A histidine sits in a helix near the start of the target chain, a polar ring among leucines. The target is an excisionase family DNA binding protein from Kineococcus xinjiangensis, and the binder is a nanobody.

Target sequence: MVGMTRHLDALFDCYGPHLTINDLMAILGVSRATAYKLVQHGEVPAYRVGSSWLILRDEVREHLAAGSNQTGGQPALGEGDSDPA

Starting nanobody: QVQLQESGGGLVQAGGSLRLSCAASGTVFGLNHEGWYRQAPGKEREFVATISYRGYTAYADSVKGRFTISRDNAKNTVYLQMNSLKPEDTAVYYCAVLRILLGRGFVVDEYWGQGTQVTVSS

This is the structural model for those sequences.
């Protein structure tokens, strides 16, 4: 069960476990050419299977979450921003 | 800078209906993923509904068939039509926006409104 505290999580739950290039275009708001470049250059996690790409929904979701301004599981906002020092 | 303002909350009897609105400034709806969340006292915020960039919708199981999310891009507004309301729908409802930007990697911005109270009496 995926946590439902992030809007990003809800978006990805709309998709099946495998994403198409068209799905990436819709999720990322990019052209088909850009979606392919992101996959080919390893900027979006994917696996080459024959002449096609296998794109796993949950790996893409967590990849985007790493760049989120709202990191899941943050206990306190001020402490999440502060260095331990 | 994105700001979100919810409206349309209030007190309603069980079985009734309300329509929530979320107006945005600083962004254009239809280029983002929008959603509704709710938080009852003493509980964690939970997902209610989402509408994606391409208009793809999804709902929490607890509201399927009763709630409908929609978007009016001309008014830059997202709606939540809530029908057949139950006392357990009582909560503060929050509008949220997810914006995904491609730069030197991905920047994923989430913005939240201040919330609107919905109270459903039995």
């Amino acid at each position: 069960m995926v946590g439902m505290t992030r809007h990003l999580d809800a978006l990805f739950d709309c998709y099946g476990p495998h994403l198409t290039i068209n799905d990436l275009m819709a999720i990322l708001g990019v052209s088909r050419a850009t979606a392919y470049k992101l996959v080919q250059h390893g900027e979006v996690p994917a696996y080459r299977v024959g002449s096609s790409w296998l794109i796993l929904r949950d790996e893409v979701r967590e990849h985007l979450a790493a760049g989120s301004n709202q990191t899941g599981g943050q206990p306190a906002l001020g402490e999440g921003d502060s260095d331990p020092a | 800078q994105v700001q979100l303002q919810e409206s349309g909350g209030g007190l309603v009897q069980a079985g009734g209906s309300l329509r929530l609105s979320c107006a945005a400034s600083g962004t254009v709806f239809g280029l983002n993923h929008e959603g509704w969340y709710r938080q009852a006292p003493g509980k964690e915020r939970e997902f209610v509904a989402t509408i994606s960039y391409r208009g793809y919708t999804a709902y929490a199981d607890s509201v399927k068939g009763r709630f409908t999310i929609s978007r009016d891009n001309a008014k830059n507004t997202v709606y939540l039509q809530m029908n057949s309301l139950k006392p357990e729908d009582t909560a503060v409802y929050y509008c949220a926006v997810l914006r995904i930007l491609l730069g030197r990697g991905f920047v994923v911005d989430e913005y939240w409104g201040q919330g609107t109270q919905v109270t459903v009496s039995s």

Numbering is sequential along each chain, with no antibody scheme, and all replacements are in the binder. Every structure and outcome here is a model's prediction, untested by experiment.

What happens with glycine 103 to arginine and phenylalanine 106 to tryptophan, both in CDR3? Predicted affinity rises, and both are kept. The starting nanobody has no reliable placement, but now Trp106 lies against target Leu28, Leu38 and Leu64 and hydrogen-bonds to the Glu43 backbone. Arg103 finds no lasting partner, though the two replacements are not tested separately.

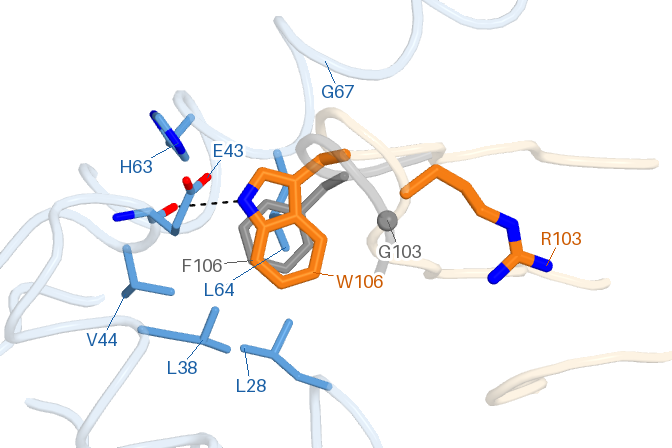
Phenylalanine 106 to tryptophan and glycine 103 to arginine, old side chains gray and new orange, with target Leu28, Leu38, Glu43 and Leu64 blue. Only one of the repeated predictions is pictured each time, with dashes for its possible hydrogen bonds; the description keeps to bonds found in a majority of the models.

What about glycine 30 to serine, glutamate 34 to methionine, tryptophan 106 to phenylalanine and aspartate 109 to asparagine? This mutant scores below the best design so far. Its placement is uncertain, perhaps because phenylalanine lacks tryptophan's breadth and ring NH.

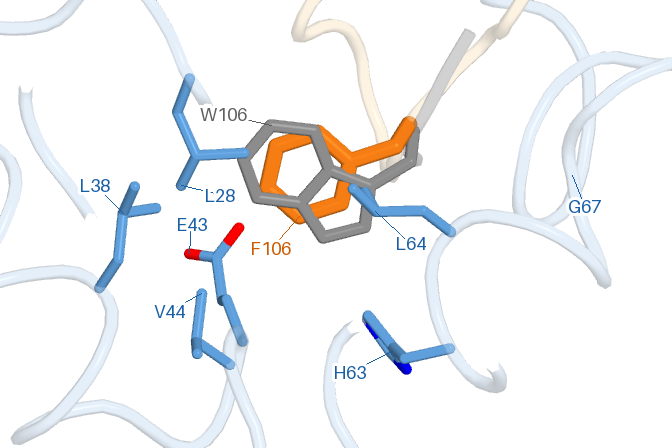
Tryptophan 106 to phenylalanine, with target Leu28, Leu38 and Leu64.

How does CDR1 take histidine 33 to arginine and glycine 35 to asparagine? The calculation strongly disfavors them. No dependable pose remains. His33 had fitted against target Leu11 and Ile27, and Gly35 had grazed target His7, so larger residues may crowd both spots.

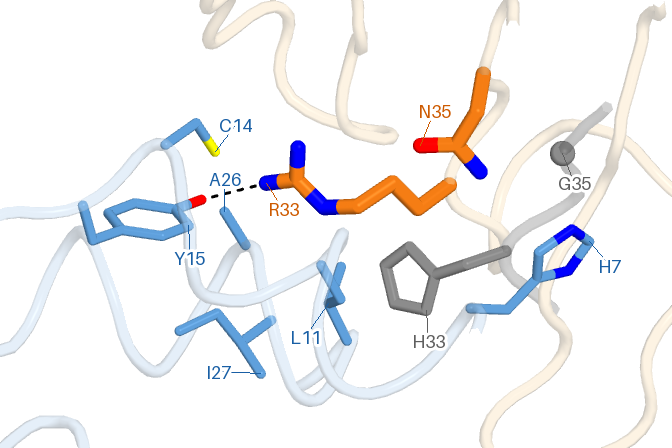
Histidine 33 to arginine and glycine 35 to asparagine, with target His7, Leu11 and Ile27.

And phenylalanine 29 to tyrosine, asparagine 32 to threonine, arginine 103 to glycine and aspartate 109 to asparagine? These are predicted to improve binding and carry forward. None makes steady contact before or after, so the cause is unclear, although the nanobody shifts and its Thr50 gains a hydrogen bond to target His7.

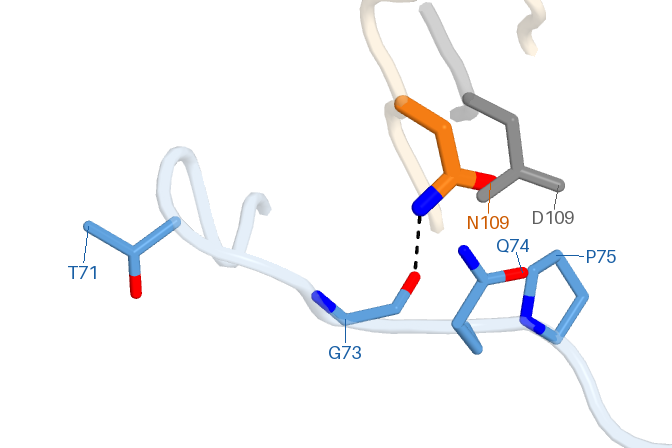
Aspartate 109 to asparagine, with target Gly73, Gln74 and Pro75.

What follows from alanine 58 to histidine and leucine 101 to tyrosine? The mutant scores above the best design so far and succeeds it. In CDR2, His58 reaches target Tyr15 as well as alanine's partner, Cys14. Tyr101 has no stable contact, but a shifted pose brings binder Leu102 against target Glu43.

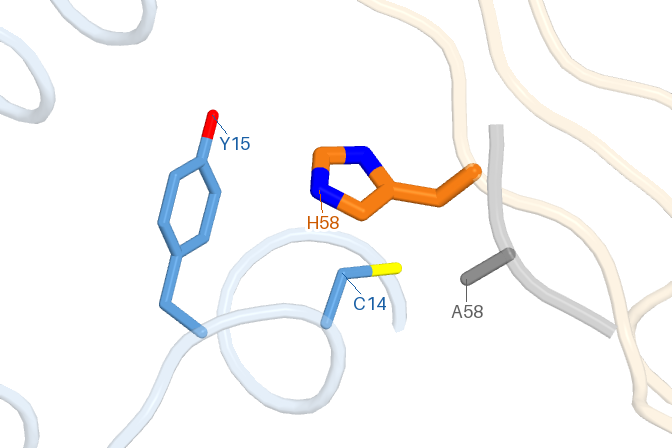
Alanine 58 to histidine, with target Cys14 and Tyr15.

What if we change tyrosine 53 to lysine and glycine 103 to arginine? Predicted affinity falls. Lysine gives up the CDR2 ring's packing against target Ala26 and Gly29, while Arg103 only brushes the target's tail.

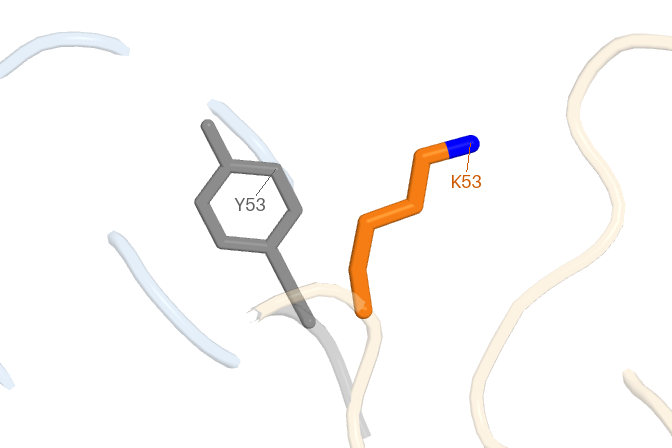
Tyrosine 53 to lysine, the old binder overlaid on the new pose, with no target residue near enough to draw.

Where do histidine 58 to leucine, arginine 99 to glutamate, arginine 104 to glycine and tryptophan 106 to phenylalanine lead? We expect a weaker binder. Leu58 trades target Cys14 and Tyr15 for Asp13, and Phe106 still meets the target leucines but loses the backbone hydrogen bond. Positions 99 and 104 remain unengaged.

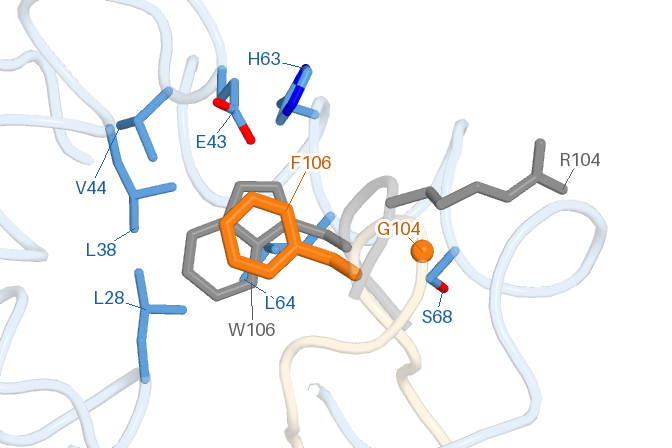
Tryptophan 106 to phenylalanine and arginine 104 to glycine, overlaid on the new pose, with target Leu28, Leu38 and Leu64.

How do leucine 102 to arginine and glycine 103 to arginine fare? Predicted affinity drops sharply. Arg102 turns leucine's packing against target Glu43 into a salt bridge, and Arg103 forms another with target Asp83, while binder Tyr53 leaves target Ala26. Such bridges may not repay the cost of stripping water from their charges.

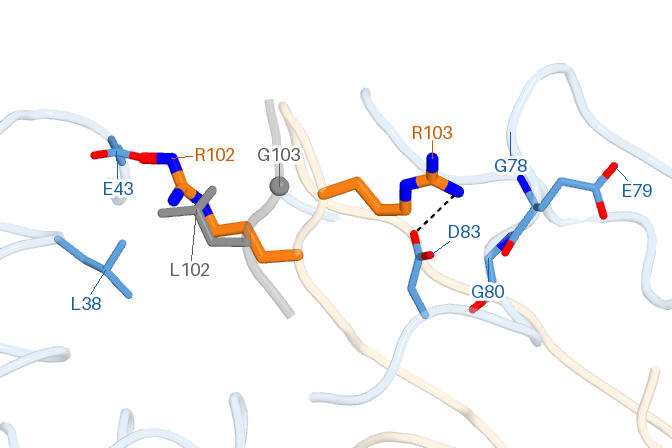
Leucine 102 and glycine 103 to arginine, with target Glu43 and Asp83.

In CDR2, what of serine 52 to arginine and tyrosine 56 to phenylalanine? They are predicted to impair binding greatly. Serine had only skimmed the target, whereas arginine presses against its Leu11, Cys14 and Tyr15, plausibly poor company for a charge. Position 56 also loses target Ala26.

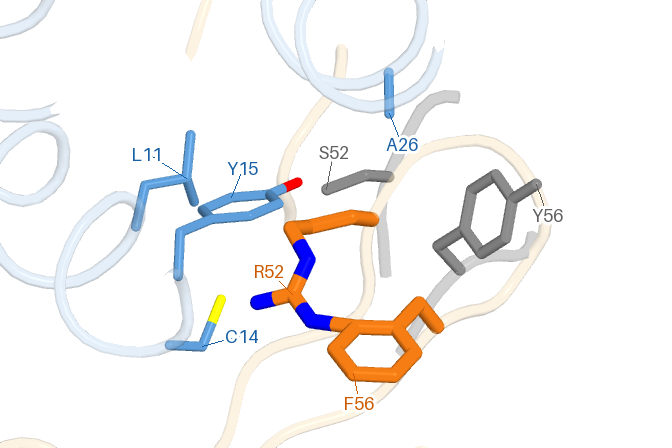
Serine 52 to arginine and tyrosine 56 to phenylalanine, with target Leu11, Cys14, Tyr15 and Ala26.

What comes of glycine 35 to proline with threonine 50 to arginine? This mutant scores far below the best design so far. Pro35, like glycine, grazes target His7, but binder His33 loses its backbone hydrogen bond there. Arg50 meets target Leu11 where threonine lightly touched His7 and Cys14, again suggesting misplaced bulk and charge.

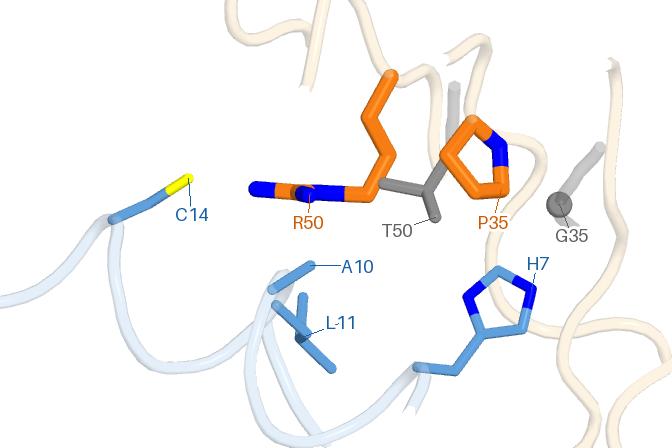
Threonine 50 to arginine and glycine 35 to proline, with target His7 and Leu11.

How about tyrosine 53 to tryptophan, alanine 96 to leucine, leucine 98 to tyrosine and tryptophan 106 to arginine? A much weaker binder is expected. It has no trustworthy placement. Positions 96 and 98 may now crowd target His7, and arginine would suit tryptophan's leucine patch poorly.

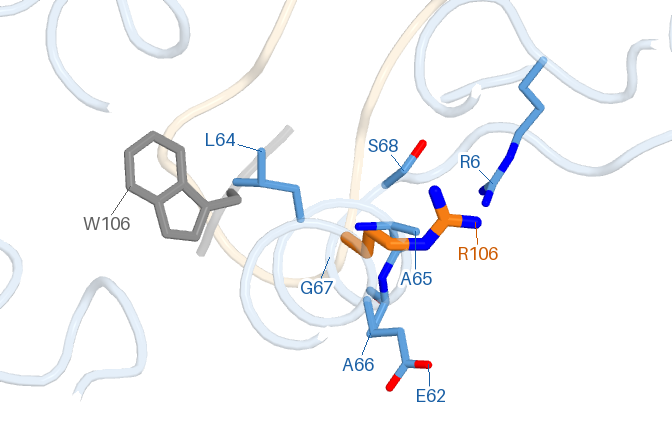
Tryptophan 106 to arginine, overlaid on the earlier pose, with target Arg6, Glu62 and Leu64.

What do glutamate 110 to glycine and tyrosine 111 to phenylalanine do to CDR3? Predicted affinity falls steeply. The pose becomes uncertain. Glu110 had rested against target Arg6 and His7 and hydrogen-bonded to the His7 and Leu8 backbone, making it a likelier loss than the unengaged Tyr111.

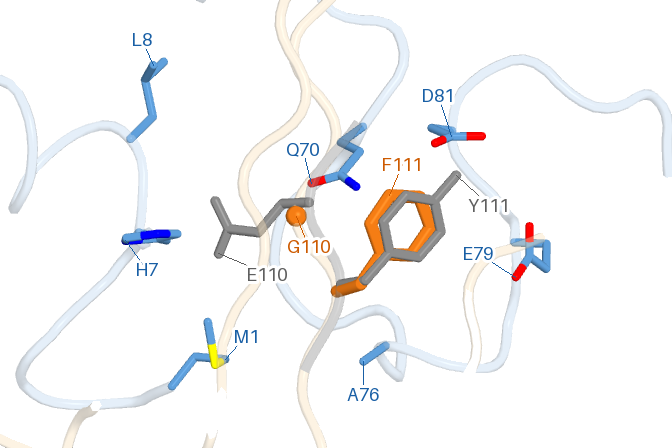
Glutamate 110 to glycine and tyrosine 111 to phenylalanine, overlaid on the earlier pose, with target His7 and Leu8.

And glycine 35 to phenylalanine with tyrosine 111 to threonine? The pair is heavily disfavored by the calculation. The ring merely brushes target His7, Ala10 and Leu11, and position 111 stays unengaged. Bulk may be displacing the nanobody, whose His33 loses its bond to target His7 even as contacts form elsewhere.

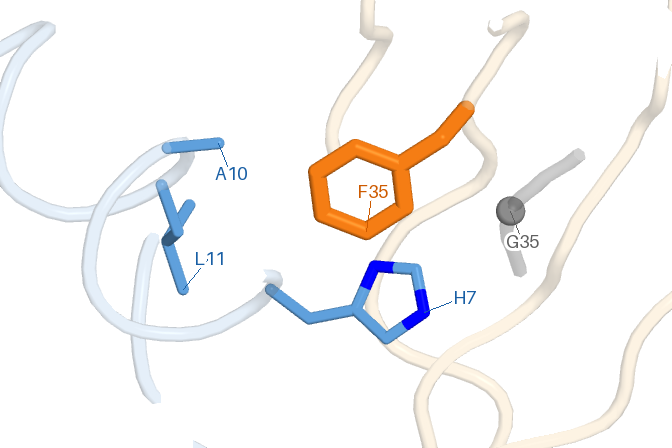
Glycine 35 to phenylalanine, with target His7, Ala10 and Leu11.

What happens with histidine 58 to tryptophan and leucine 98 to phenylalanine? They are predicted to impair binding. Position 58 leaves target Cys14 and Tyr15 for Met25 and Ala26, and position 98 leaves target His7 and Leu8 for Leu11, as though the larger rings do not fit.

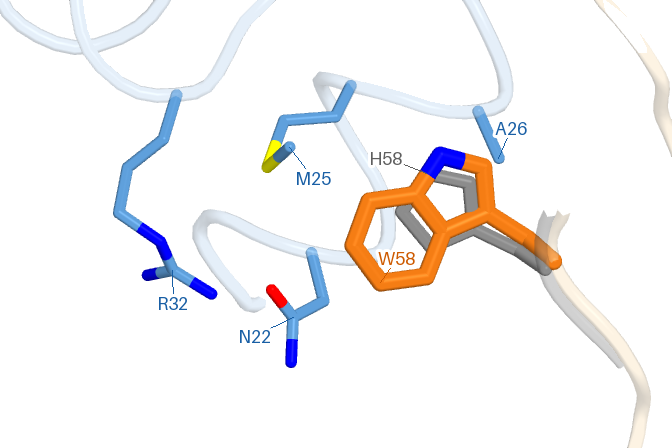
Histidine 58 to tryptophan, overlaid on the new pose, with target Met25 and Ala26.

Where do tyrosine 53 to leucine and alanine 96 to methionine take us? We expect a far weaker binder. No convincing pose emerges. Ala96 had sat directly against target His7, probably leaving little room for methionine, and the ring against target Ala26 and Gly29 is gone too.

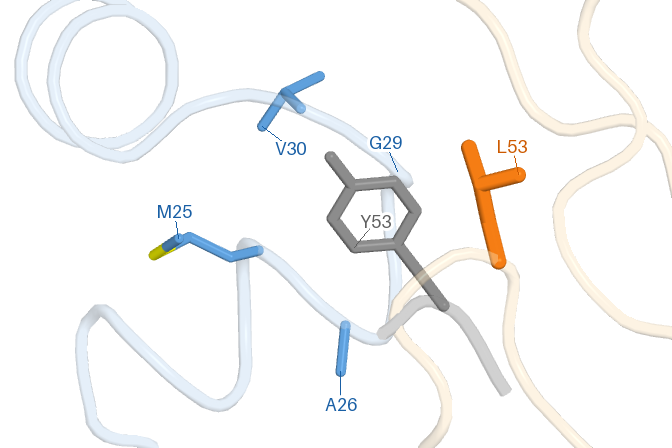
Tyrosine 53 to leucine, with target Ala26 and Gly29.

What if tyrosine 53 to leucine comes with alanine 96 to threonine, tryptophan 106 to phenylalanine and asparagine 109 to threonine? Predicted affinity plunges. Thr96 keeps its contact with target His7, but Leu53 hardly reaches target Gly29, and Phe106 cannot hydrogen-bond to target Glu43.

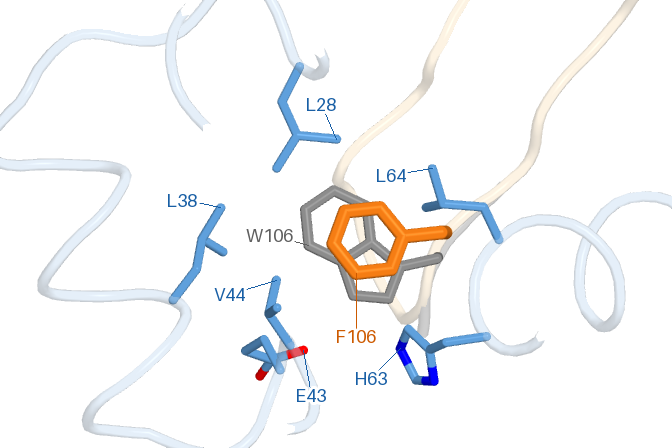
Tryptophan 106 to phenylalanine, with target Leu28, Glu43 and Leu64.

How do glycine 30 to serine, glutamate 34 to methionine, tyrosine 53 to lysine and tyrosine 56 to threonine fare? The calculation favors them, and all are kept. Lys53 retains target Gly29 but not Ala26, which Thr56 still covers, and Met34, like glutamate, skims target His7. The shifted nanobody gains hydrogen bonds from its Arg45 and Thr50 to target Thr5 and His7 respectively, while losing others. Three of these replacements appeared in disfavored mutants, so context seems to matter.

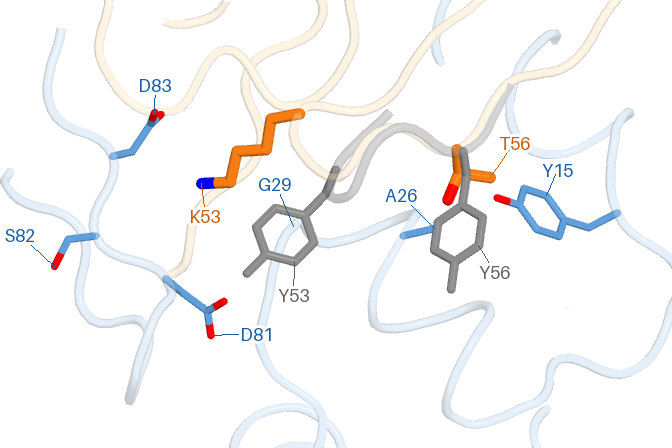
Tyrosine 53 to lysine and tyrosine 56 to threonine, overlaid on the new pose, with target Ala26 and Gly29.

What about leucine 31 to aspartate and tyrosine 101 to serine? This mutant scores below the best design so far. Tyr101 had by now settled against target Pro75 and hydrogen-bonded to the Gly73 backbone, whereas serine only grazes target Glu79. Position 31 has no steady partner either way.

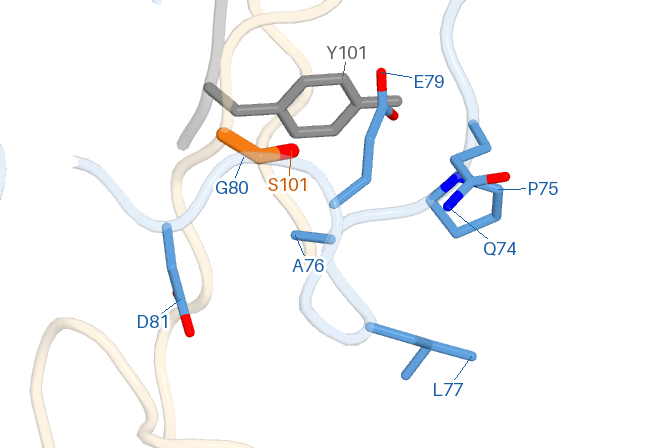
Tyrosine 101 to serine, with target Pro75 and Glu79.

The best design overall is the mutant that introduces Ser30, Met34, Lys53 and Thr56 while inheriting Tyr29, Thr32, His58, Tyr101, Trp106 and Asn109. It scores far above the start, and its interface is predicted with confidence.

Its sequence: QVQLQESGGGLVQAGGSLRLSCAASGTVYSLTHMGWYRQAPGKEREFVATISKRGTTHYADSVKGRFTISRDNAKNTVYLQMNSLKPEDTAVYYCAVLRIYLGRGWVVNEYWGQGTQVTVSS

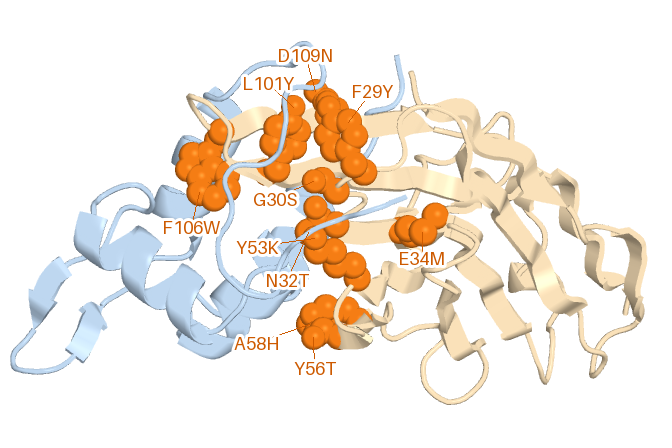
The final complex, target pale blue and binder pale orange, with side chains that differ from the start as orange spheres.

So what does this target want? The predictions favor tryptophan at binder position 106, covering target Leu28, Leu38 and Leu64 while bonding to the Glu43 backbone. Around target His7, they favor a binder with small residues at 35, 50 and 96, leucine at 98 and a hydrogen-bond-accepting glutamate at 110. Binder His33 suits target Leu11 and Ile27, His58 suits target Cys14 and Tyr15, and Tyr101 suits target Pro75.

They disfavor mutants with extra bulk at binder positions 35, 50, 96 or 98, arginine at 33, 52 or 102, or phenylalanine or arginine at 106. Because the replacements always come in groups, each preference remains an inference.